Client: The target is a bacterial methylated-DNA--protein-cysteine methyltransferase, with the sequence MNSDWLAICATVEAIPRGRVASYGQVAELAGLPGRARLVGRVLSHLPPGSEVPWQRVVNARGEISLPDDAGARQRRLLEREGVSFSASGKIDMRRFGVLA

My starting minibinder is MARRARRRIYAREDSEAVVEMAEERSANLARLVARGGGNPDRLEYMAAIAEILLAAVSALEDSERVRRLERDIRRLLRRLRRLARRRRR

Computed backbone of the complex, before any changes:
């Protein structure tokens, strides 16, 4: 387990329930500016049963980038937390973004 | 299993990595605060990160480095919370 992985997990864990952050914002606060793809990779390799709230990370446009069943699951988790999606499938980042 | 998984993330052989991560991340947060005020939501999020860093460091074996880091993170956390309350008014 390396320092970058730990930093990304801690940054994501801190996103409050009902709020979201973009991959780039997570990378910046983890001290890894420009490493948004690394954030995505870390979150996709979390062990089963991880309590890291990966569902709270979306792209900069407020969209779920995961395909198919994973994307649908992410949306359901966020909706249970009170996050709403527009007709076009976007989250209002002014309302729900933790760094708005 | 979830509580055991959290404690296992900071297993003994990983303690140096946790200390280095916490030192670097708390310093990064301090720099972000010093460069300008954020809105209260941003400051509260930074405080939540600092709380997680403190919890991780507090689970490590006691040492001078760990104790100093804990003090630094607690000081940062107090500053973040104070600024967030002021900006929310």
């Amino acid at each position: 387990m390396n320092s970058d992985w730990l930093a990304i997990c801690a940054t994501v864990e801190a996103i409050p329930r009902g709020r979201v952050a973009s991959y780039g914002q997570v990378a910046e606060l983890a001290g890894l500016p420009g490493r948004a793809r690394l954030v995505g990779r870390v979150l996709s390799h979390l062990p089963p049963g991880s309590e890291v709230p990966w569902q709270r990370v979306v792209n900069a446009r407020g969209e779920i980038s995961l395909p198919d069943d994973a994307g649908a699951r992410q949306r359901r988790l966020l909706e249970r937390e009170g996050v709403s999606f527009s007709a076009s499938g976007k989250i209002d980042m002014r309302r729900f973004g933790v760094l708005a | 299993m979830a509580r055991r998984a959290r404690r296992r993330i900071y297993a003994r052989e990983d303690s140096e990595a946790v200390v280095e991560m916490a030192e670097e991340r708390s310093a990064n947060l301090a720099r972000l605060v010093a460069r300008g005020g954020g809105n209260p939501d941003r400051l509260e999020y930074m405080a939540a990160i600092a709380e997680i860093l403190l919890a991780a460091v507090s689970a490590l074996e006691d040492s001078e480095r760990v104790r100093r880091l804990e003090r630094d993170i607690r000081r940062l956390l107090r500053r973040l919370r104070r600024l967030a309350r002021r900006r929310r008014r």

Where does it sit?

Consultant: Its second and third helices lie against a largely nonpolar, helical patch of the target, including Leu6, Ala7, Ala10, Thr11, Ala14, Leu29 and Ala30, with Val98 and Leu99 in a loop alongside. Every structure and binding outcome here is computed, not measured.

Client: Suppose the binder had tyrosine in place of Ile9 and proline in place of Tyr45. Would it bind more poorly?

Consultant: Yes, predicted binding is far poorer, and no reliable pose emerges. Ile9 touches only the target's Met1, but Tyr45 hydrogen-bonds to the backbone of target Thr11 and lies against Ala14, Ile15, Leu29, Val98 and Leu99. Proline removes that ring and probably distorts the third helix, though the two changes aren't separated.

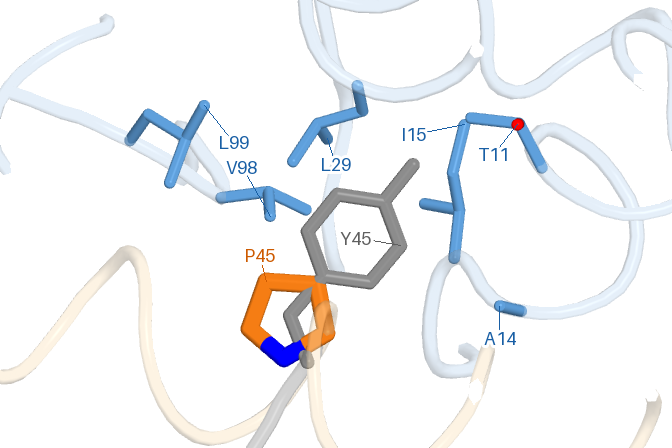
Proline in place of Tyr45 near target Thr11, Ala14, Leu29 and Leu99, with the old side chain gray, the new orange and target residues blue. Only one of the repeated predictions is pictured each time, with dashes for its possible hydrogen bonds; some don't hold up in repeat predictions, and the text doesn't count them.

Client: How's binding affected by tryptophan in place of Ala48?

Consultant: Very negatively, in the prediction. Ala48, in the third helix, rests on target Ala14, and tryptophan leaves the binder's position uncertain. Two facing methyl groups probably leave little room for a double ring.

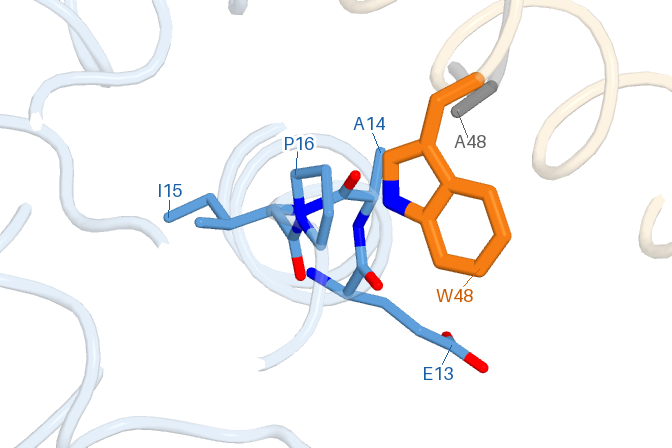
Tryptophan in place of Ala48, overlaid on the earlier pose near target Glu13 to Pro16.

Client: Characterise the outcome of tyrosine in place of Ile52.

Consultant: Impaired predicted binding. One turn further along, Ile52 covers the target's Ala10, Glu13 and Ala14. With tyrosine there is no dependable pose; a long, flat ring may suit this surface less than a compact branch.

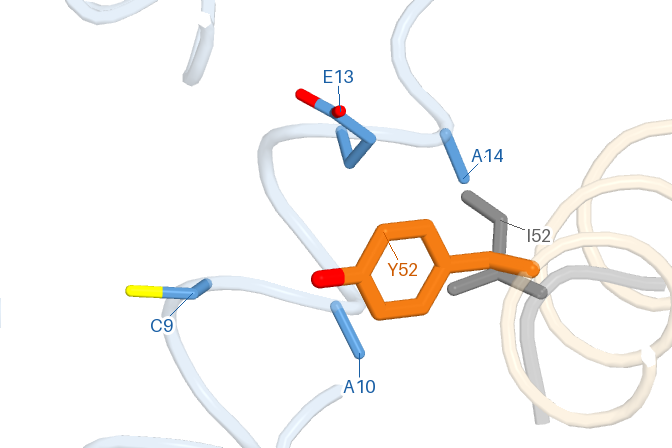
Tyrosine in place of Ile52, near target Ala10, Glu13 and Ala14.

Client: Would leucine in place of Met21 make a poorer binder?

Consultant: Yes, a much poorer one is predicted. Met21 reaches from the second helix to target Leu6 and Ala7, whereas the leucine design doesn't settle. Both residues are hydrophobic, so methionine's slender, flexible shape probably matters.

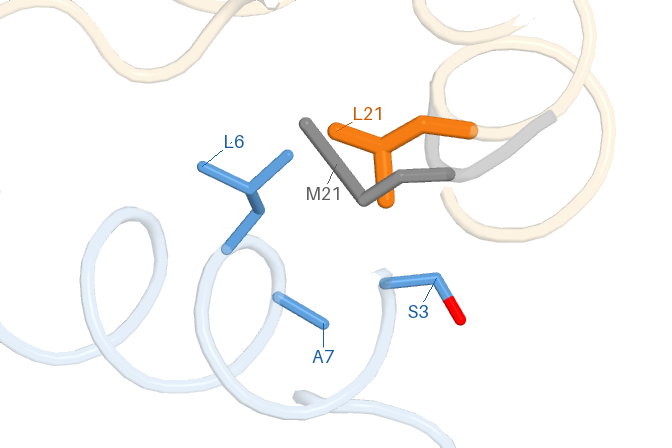
Leucine in place of Met21, near target Ser3, Leu6 and Ala7.

Client: How's binding affected by glutamine in place of Arg42?

Consultant: Negatively, as modelled. Arg42, early in the third helix, leans on target Leu99, and glutamine yields no trustworthy placement. Arginine's longer hydrocarbon stem or its charge could be what is missed.

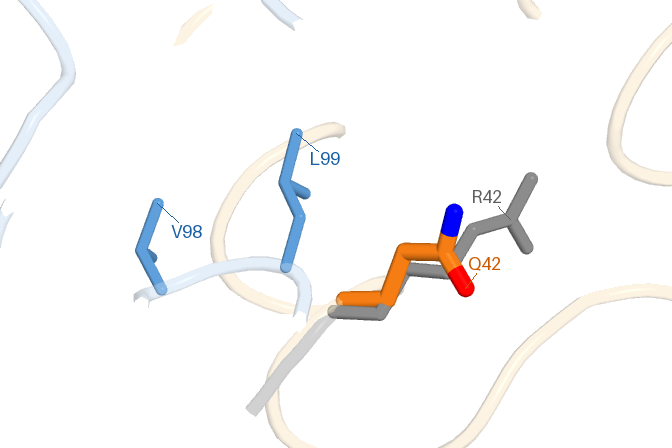
Glutamine in place of Arg42, near target Val98 and Leu99.

Client: Characterise leucine in place of Arg25 together with arginine in place of Tyr45.

Consultant: Severely impaired predicted binding, without a reliable pose. From the second helix, Arg25 contacts target Ala7 and Ala30 and hydrogen-bonds to the latter's backbone, a bond leucine's side chain cannot make. Tyr45's ring goes too, so blame can't be divided.

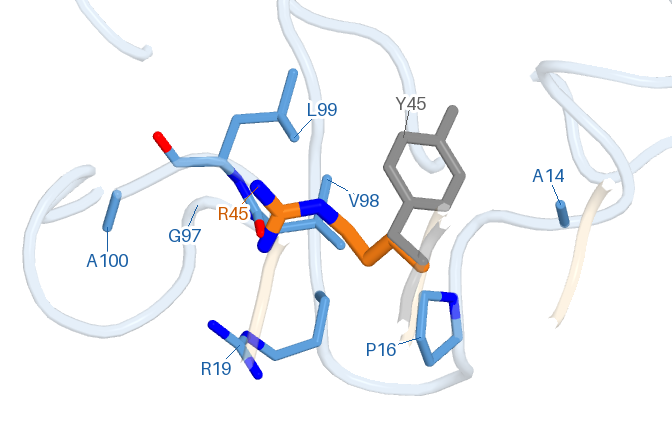
Arginine in place of Tyr45, overlaid on the earlier pose near target Ala14, Arg19 and Leu99.

Client: Suppose there were glutamate in place of Arg6 and tyrosine in place of Ala17. Would binding suffer?

Consultant: Yes, it's predicted to, and the pose becomes uncertain. Arg6, in the first helix, grazes target Glu13 and Glu51, which might repel another glutamate. Ala17, in the second, grazes target Met1 and Leu6, where a ring might be crowded. Either could be responsible.

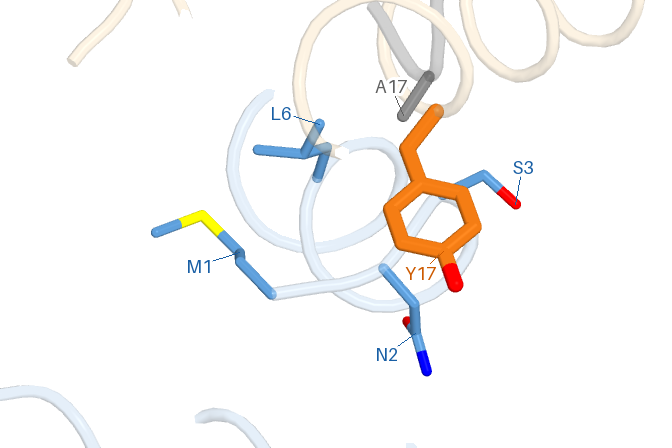
Tyrosine in place of Ala17, near target Met1, Asn2, Ser3 and Leu6.

Client: How's binding affected by arginine in place of Tyr45 alone?

Consultant: Very negatively, the prediction says, with no settled pose. This change is enough by itself. The nonpolar hollow around target Ala14, Ile15, Leu29 and Leu99 presumably suits an aromatic ring better than a charged chain.

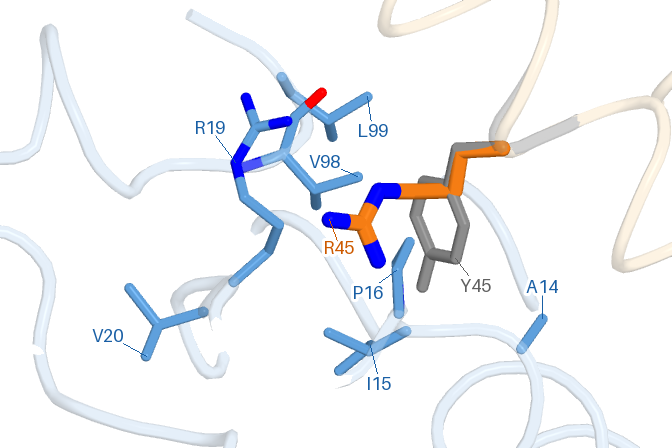
Arginine in place of Tyr45, overlaid on the earlier pose near target Ala14, Ile15, Arg19 and Leu99.

Client: Characterise leucine in place of Ala17 with proline in place of Leu53.

Consultant: Greatly impaired predicted binding, and no credible placement. Ala17 only skims target Met1 and Leu6, as Leu53 does Ala10. Proline lacks the backbone hydrogen a helix needs, so I suspect damage to the third helix, although leucine may contribute.

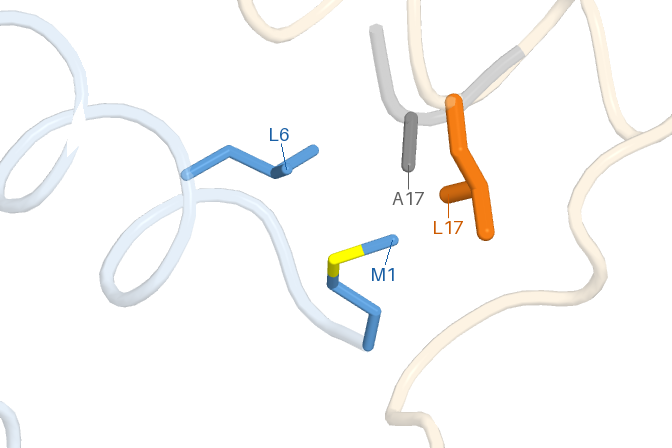
Leucine in place of Ala17, overlaid on the earlier pose near target Met1 and Leu6.

Client: Would aspartate in place of Met21 and valine in place of Ile52 make it poorer?

Consultant: Yes, far poorer in the prediction, with its position unresolved. Aspartate puts a charge where methionine meets target Leu6 and Ala7, while valine offers less surface to target Ala10, Glu13 and Ala14. Valine's own effect remains unknown.

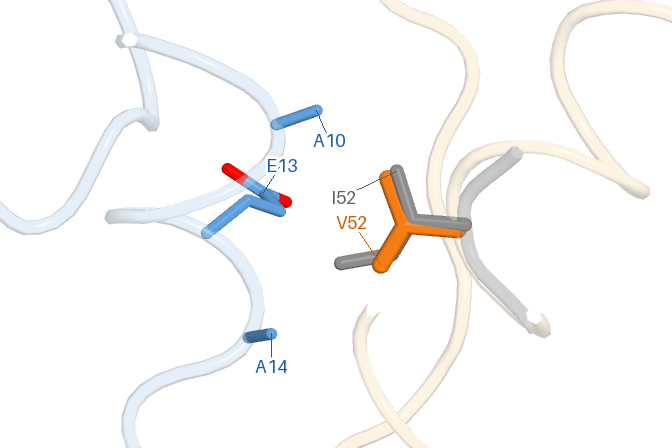
Valine in place of Ile52, near target Ala10, Glu13 and Ala14.

Client: How's binding affected by phenylalanine in place of Ile9 and histidine in place of Glu13?

Consultant: Very positively, as modelled. The binder's Glu13, in a loop, has no steady partner, whereas histidine rests against target Met1 and Leu6. Position 9, in the first helix, trades contact with target Met1 for a light touch on Leu6. The rings plausibly cover more nonpolar surface, but credit belongs to the pair. This becomes the parent sequence.

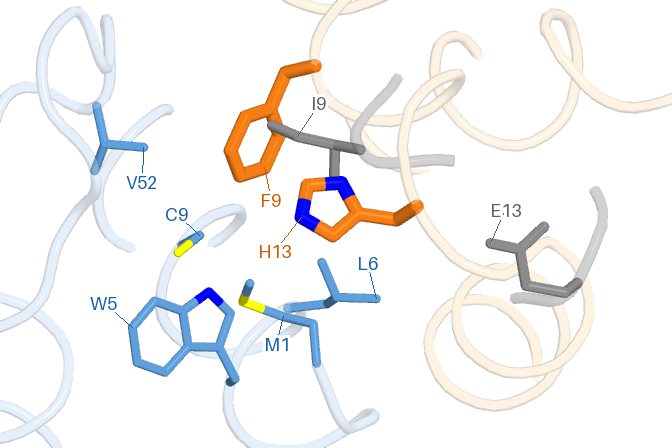
Phenylalanine in place of Ile9 and histidine in place of Glu13, near target Met1, Trp5, Leu6, Cys9 and Val52.

Client: Characterise aspartate in place of Ala17 with methionine in place of Leu32.

Consultant: Improved predicted binding. Leu32, in the second helix, just reaches target Leu29, while the longer methionine sits firmly against it. Aspartate keeps alanine's light contacts with target Met1, Ser3 and Leu6 and adds Asn2, a partly polar setting that may suit it. Neither is isolated, and both join the parent sequence.

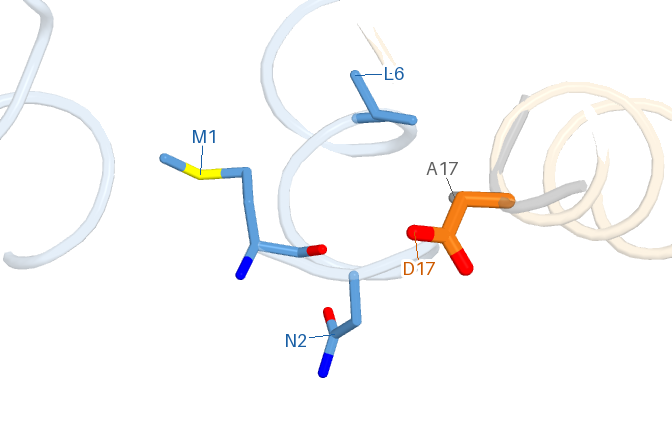
Aspartate in place of Ala17, near target Met1, Asn2 and Leu6.

Client: Suppose tryptophan were present in place of Val18. Would it be a poorer binder?

Consultant: Yes, it's expected to be far poorer. Val18, in the second helix, merely brushes target Leu6, yet tryptophan leaves no convincing pose. So slight a contact explains little; the ring may crowd the interface or the binder's own helices.

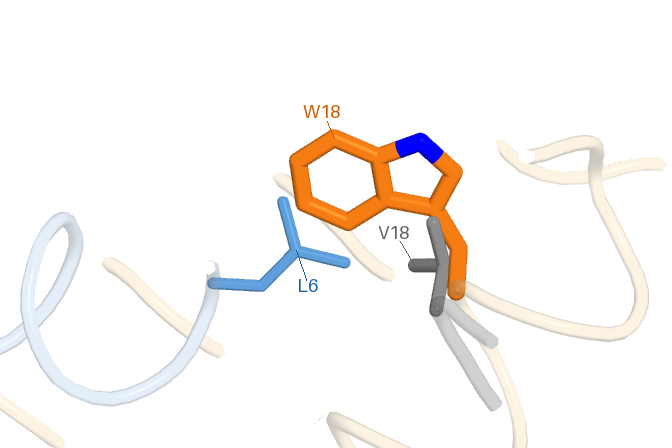
Tryptophan in place of Val18, overlaid on the earlier pose near target Leu6.

Client: How's binding affected by glycine in place of Asp17 and glutamate in place of Asp41?

Consultant: Very negatively, in the prediction. Asp41, in the third helix, skims target Val98, Leu99 and Ala100, and glutamate instead forms a salt bridge with target Arg19. Glycine keeps only a faint touch on target Leu6 and may loosen its helix. The binder's Glu24 also leaves the like-charged target Asp4. Despite two seemingly favorable electrostatic shifts, the pair loses, and the contacts don't fully explain why.

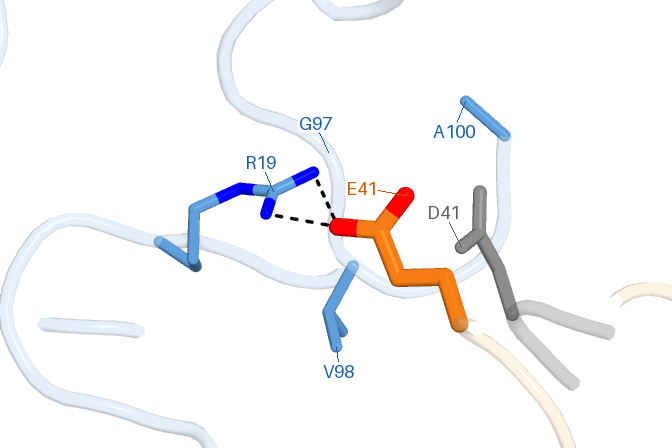
Glutamate in place of Asp41, near target Arg19, Val98 and Ala100.

Client: Characterise alanine in place of Asp41.

Consultant: Improved predicted binding. Where aspartate only skims the target's final residues, alanine nestles against Leu99, and the binder's Phe9 gains contact with target Val52. A small, uncharged side chain probably lets the surfaces close up. The parent sequence takes this change.

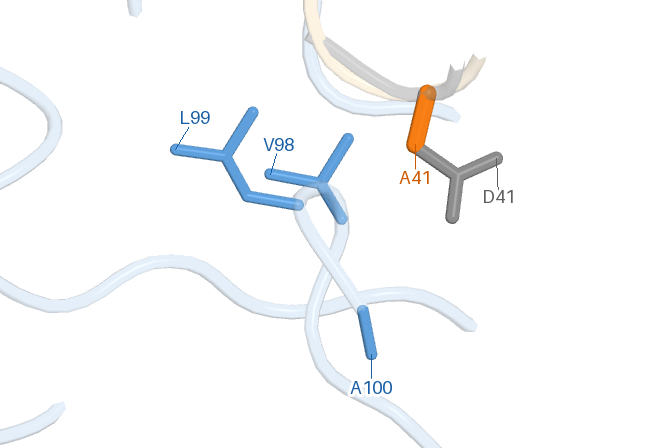
Alanine in place of Asp41, near target Val98, Leu99 and Ala100.

Client: Would phenylalanine in place of His13 and arginine in place of Met21 make binding poorer?

Consultant: Yes, predicted binding falls sharply and the pose is unreliable. In the parent, His13 lies against target Trp5 and Leu6, and Met21 against Ser3, Leu6 and Ala7. Arginine brings charge to a mostly nonpolar spot where even leucine fares badly, so I suspect it, without clearing phenylalanine.

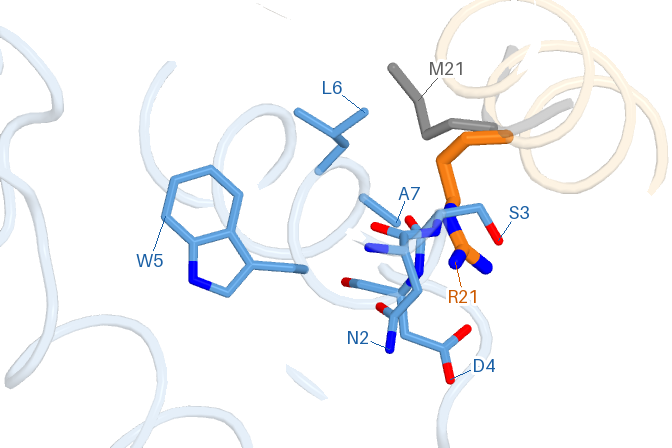
Arginine in place of Met21, overlaid on the earlier pose near target Asn2 to Ala7.

Client: How's binding affected by isoleucine in place of Ala48 and valine in place of Arg89?

Consultant: Very negatively, as computed. Position 89, at the binder's end, has no steady target contact either way. Isoleucine still meets target Ala14, but the binder's Ile49 loses that residue and its Glu24 loses a hydrogen bond to target Ser3. The added bulk probably wedges the surfaces apart.

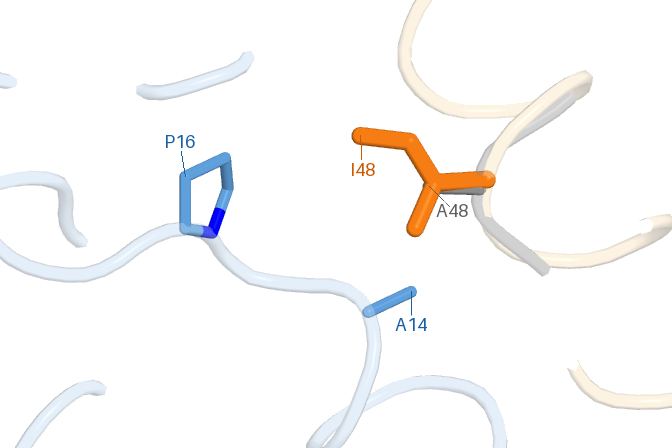
Isoleucine in place of Ala48, near target Ala14 and Pro16.

Client: Characterise tryptophan in place of Ala48 in the current parent sequence.

Consultant: Heavily impaired predicted binding. This time the binder holds a pose, with tryptophan reaching beyond target Ala14 to Pro16 and Val98, but the binder's Arg42 comes off target Leu99. Extra contacts here apparently cost the close fit that alanine allows.

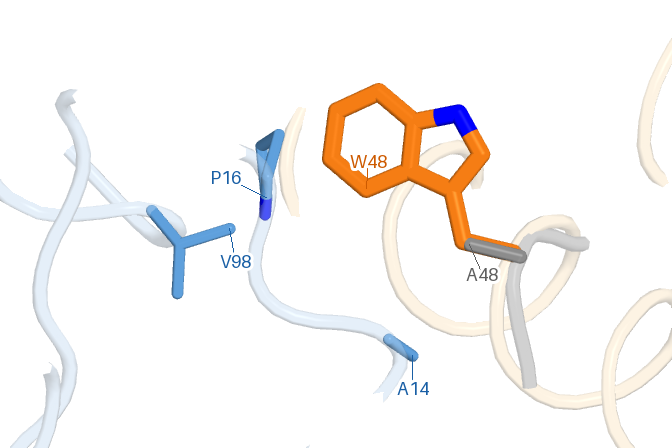
Tryptophan in place of Ala48, near target Ala14, Pro16 and Val98.

Client: Suppose there were methionine in place of Ala5 and aspartate in place of Ile49. Would it bind more poorly?

Consultant: Yes, far more poorly by prediction, with no dependable placement. Ala5, in the first helix, just grazes target Glu51, whereas Ile49 sits among target Thr11, Ala14 and Leu29. Burying a charge there is the likelier cause, though the changes come together.

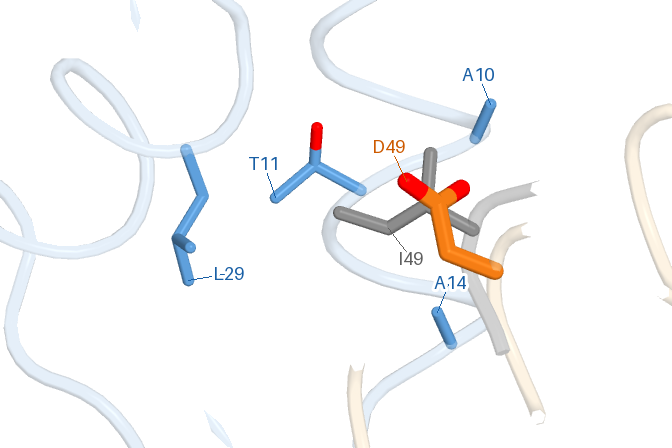
Aspartate in place of Ile49, near target Ala10, Thr11, Ala14 and Leu29.

Client: Which design is best overall?

Consultant: The one carrying Phe9, His13, Asp17, Met32 and Ala41, with a confidently modelled interface and far better predicted binding than the start: MARRARRRFYARHDSEDVVEMAEERSANLARMVARGGGNPARLEYMAAIAEILLAAVSALEDSERVRRLERDIRRLLRRLRRLARRRRR

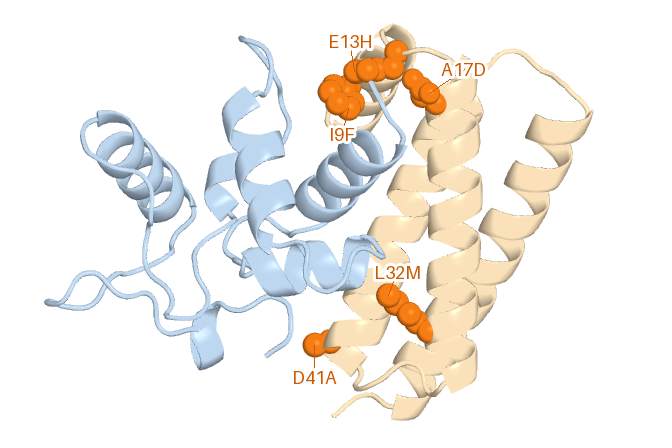
The final complex, with the target pale blue, the binder pale orange and side chains that differ from the start as orange spheres.

Client: So what does this target want from a binder?

Consultant: The predictions favor a snug, mostly nonpolar third helix: aromatic Tyr45 bonding to target Thr11's backbone, tiny Ala48 facing target Ala14, and branched Ile49 and Ile52 beside it. Small Ala41 and long Arg42 meet target Leu99, and in the final model Arg42 also forms a salt bridge with target Glu28.

On the second helix, they favor flexible Met21 against target Leu6 and Ala7, and retain Arg25 bonding to target Ala30's backbone. Met32 on target Leu29 and small, polar Asp17 are supported as a pair. So are the rings of Phe9 and His13 over target Trp5 and Leu6, near the salt bridge from the binder's Arg6 to target Glu13.

They disfavor bulk at binder positions 18, 48 and 52, and even a conservative leucine at 21. Charge at 45 fares badly, as do, in paired changes, charges at 21 or 49 and prolines within the third helix. An added contact or salt bridge doesn't guarantee better predicted binding; the surrounding fit seems to matter more.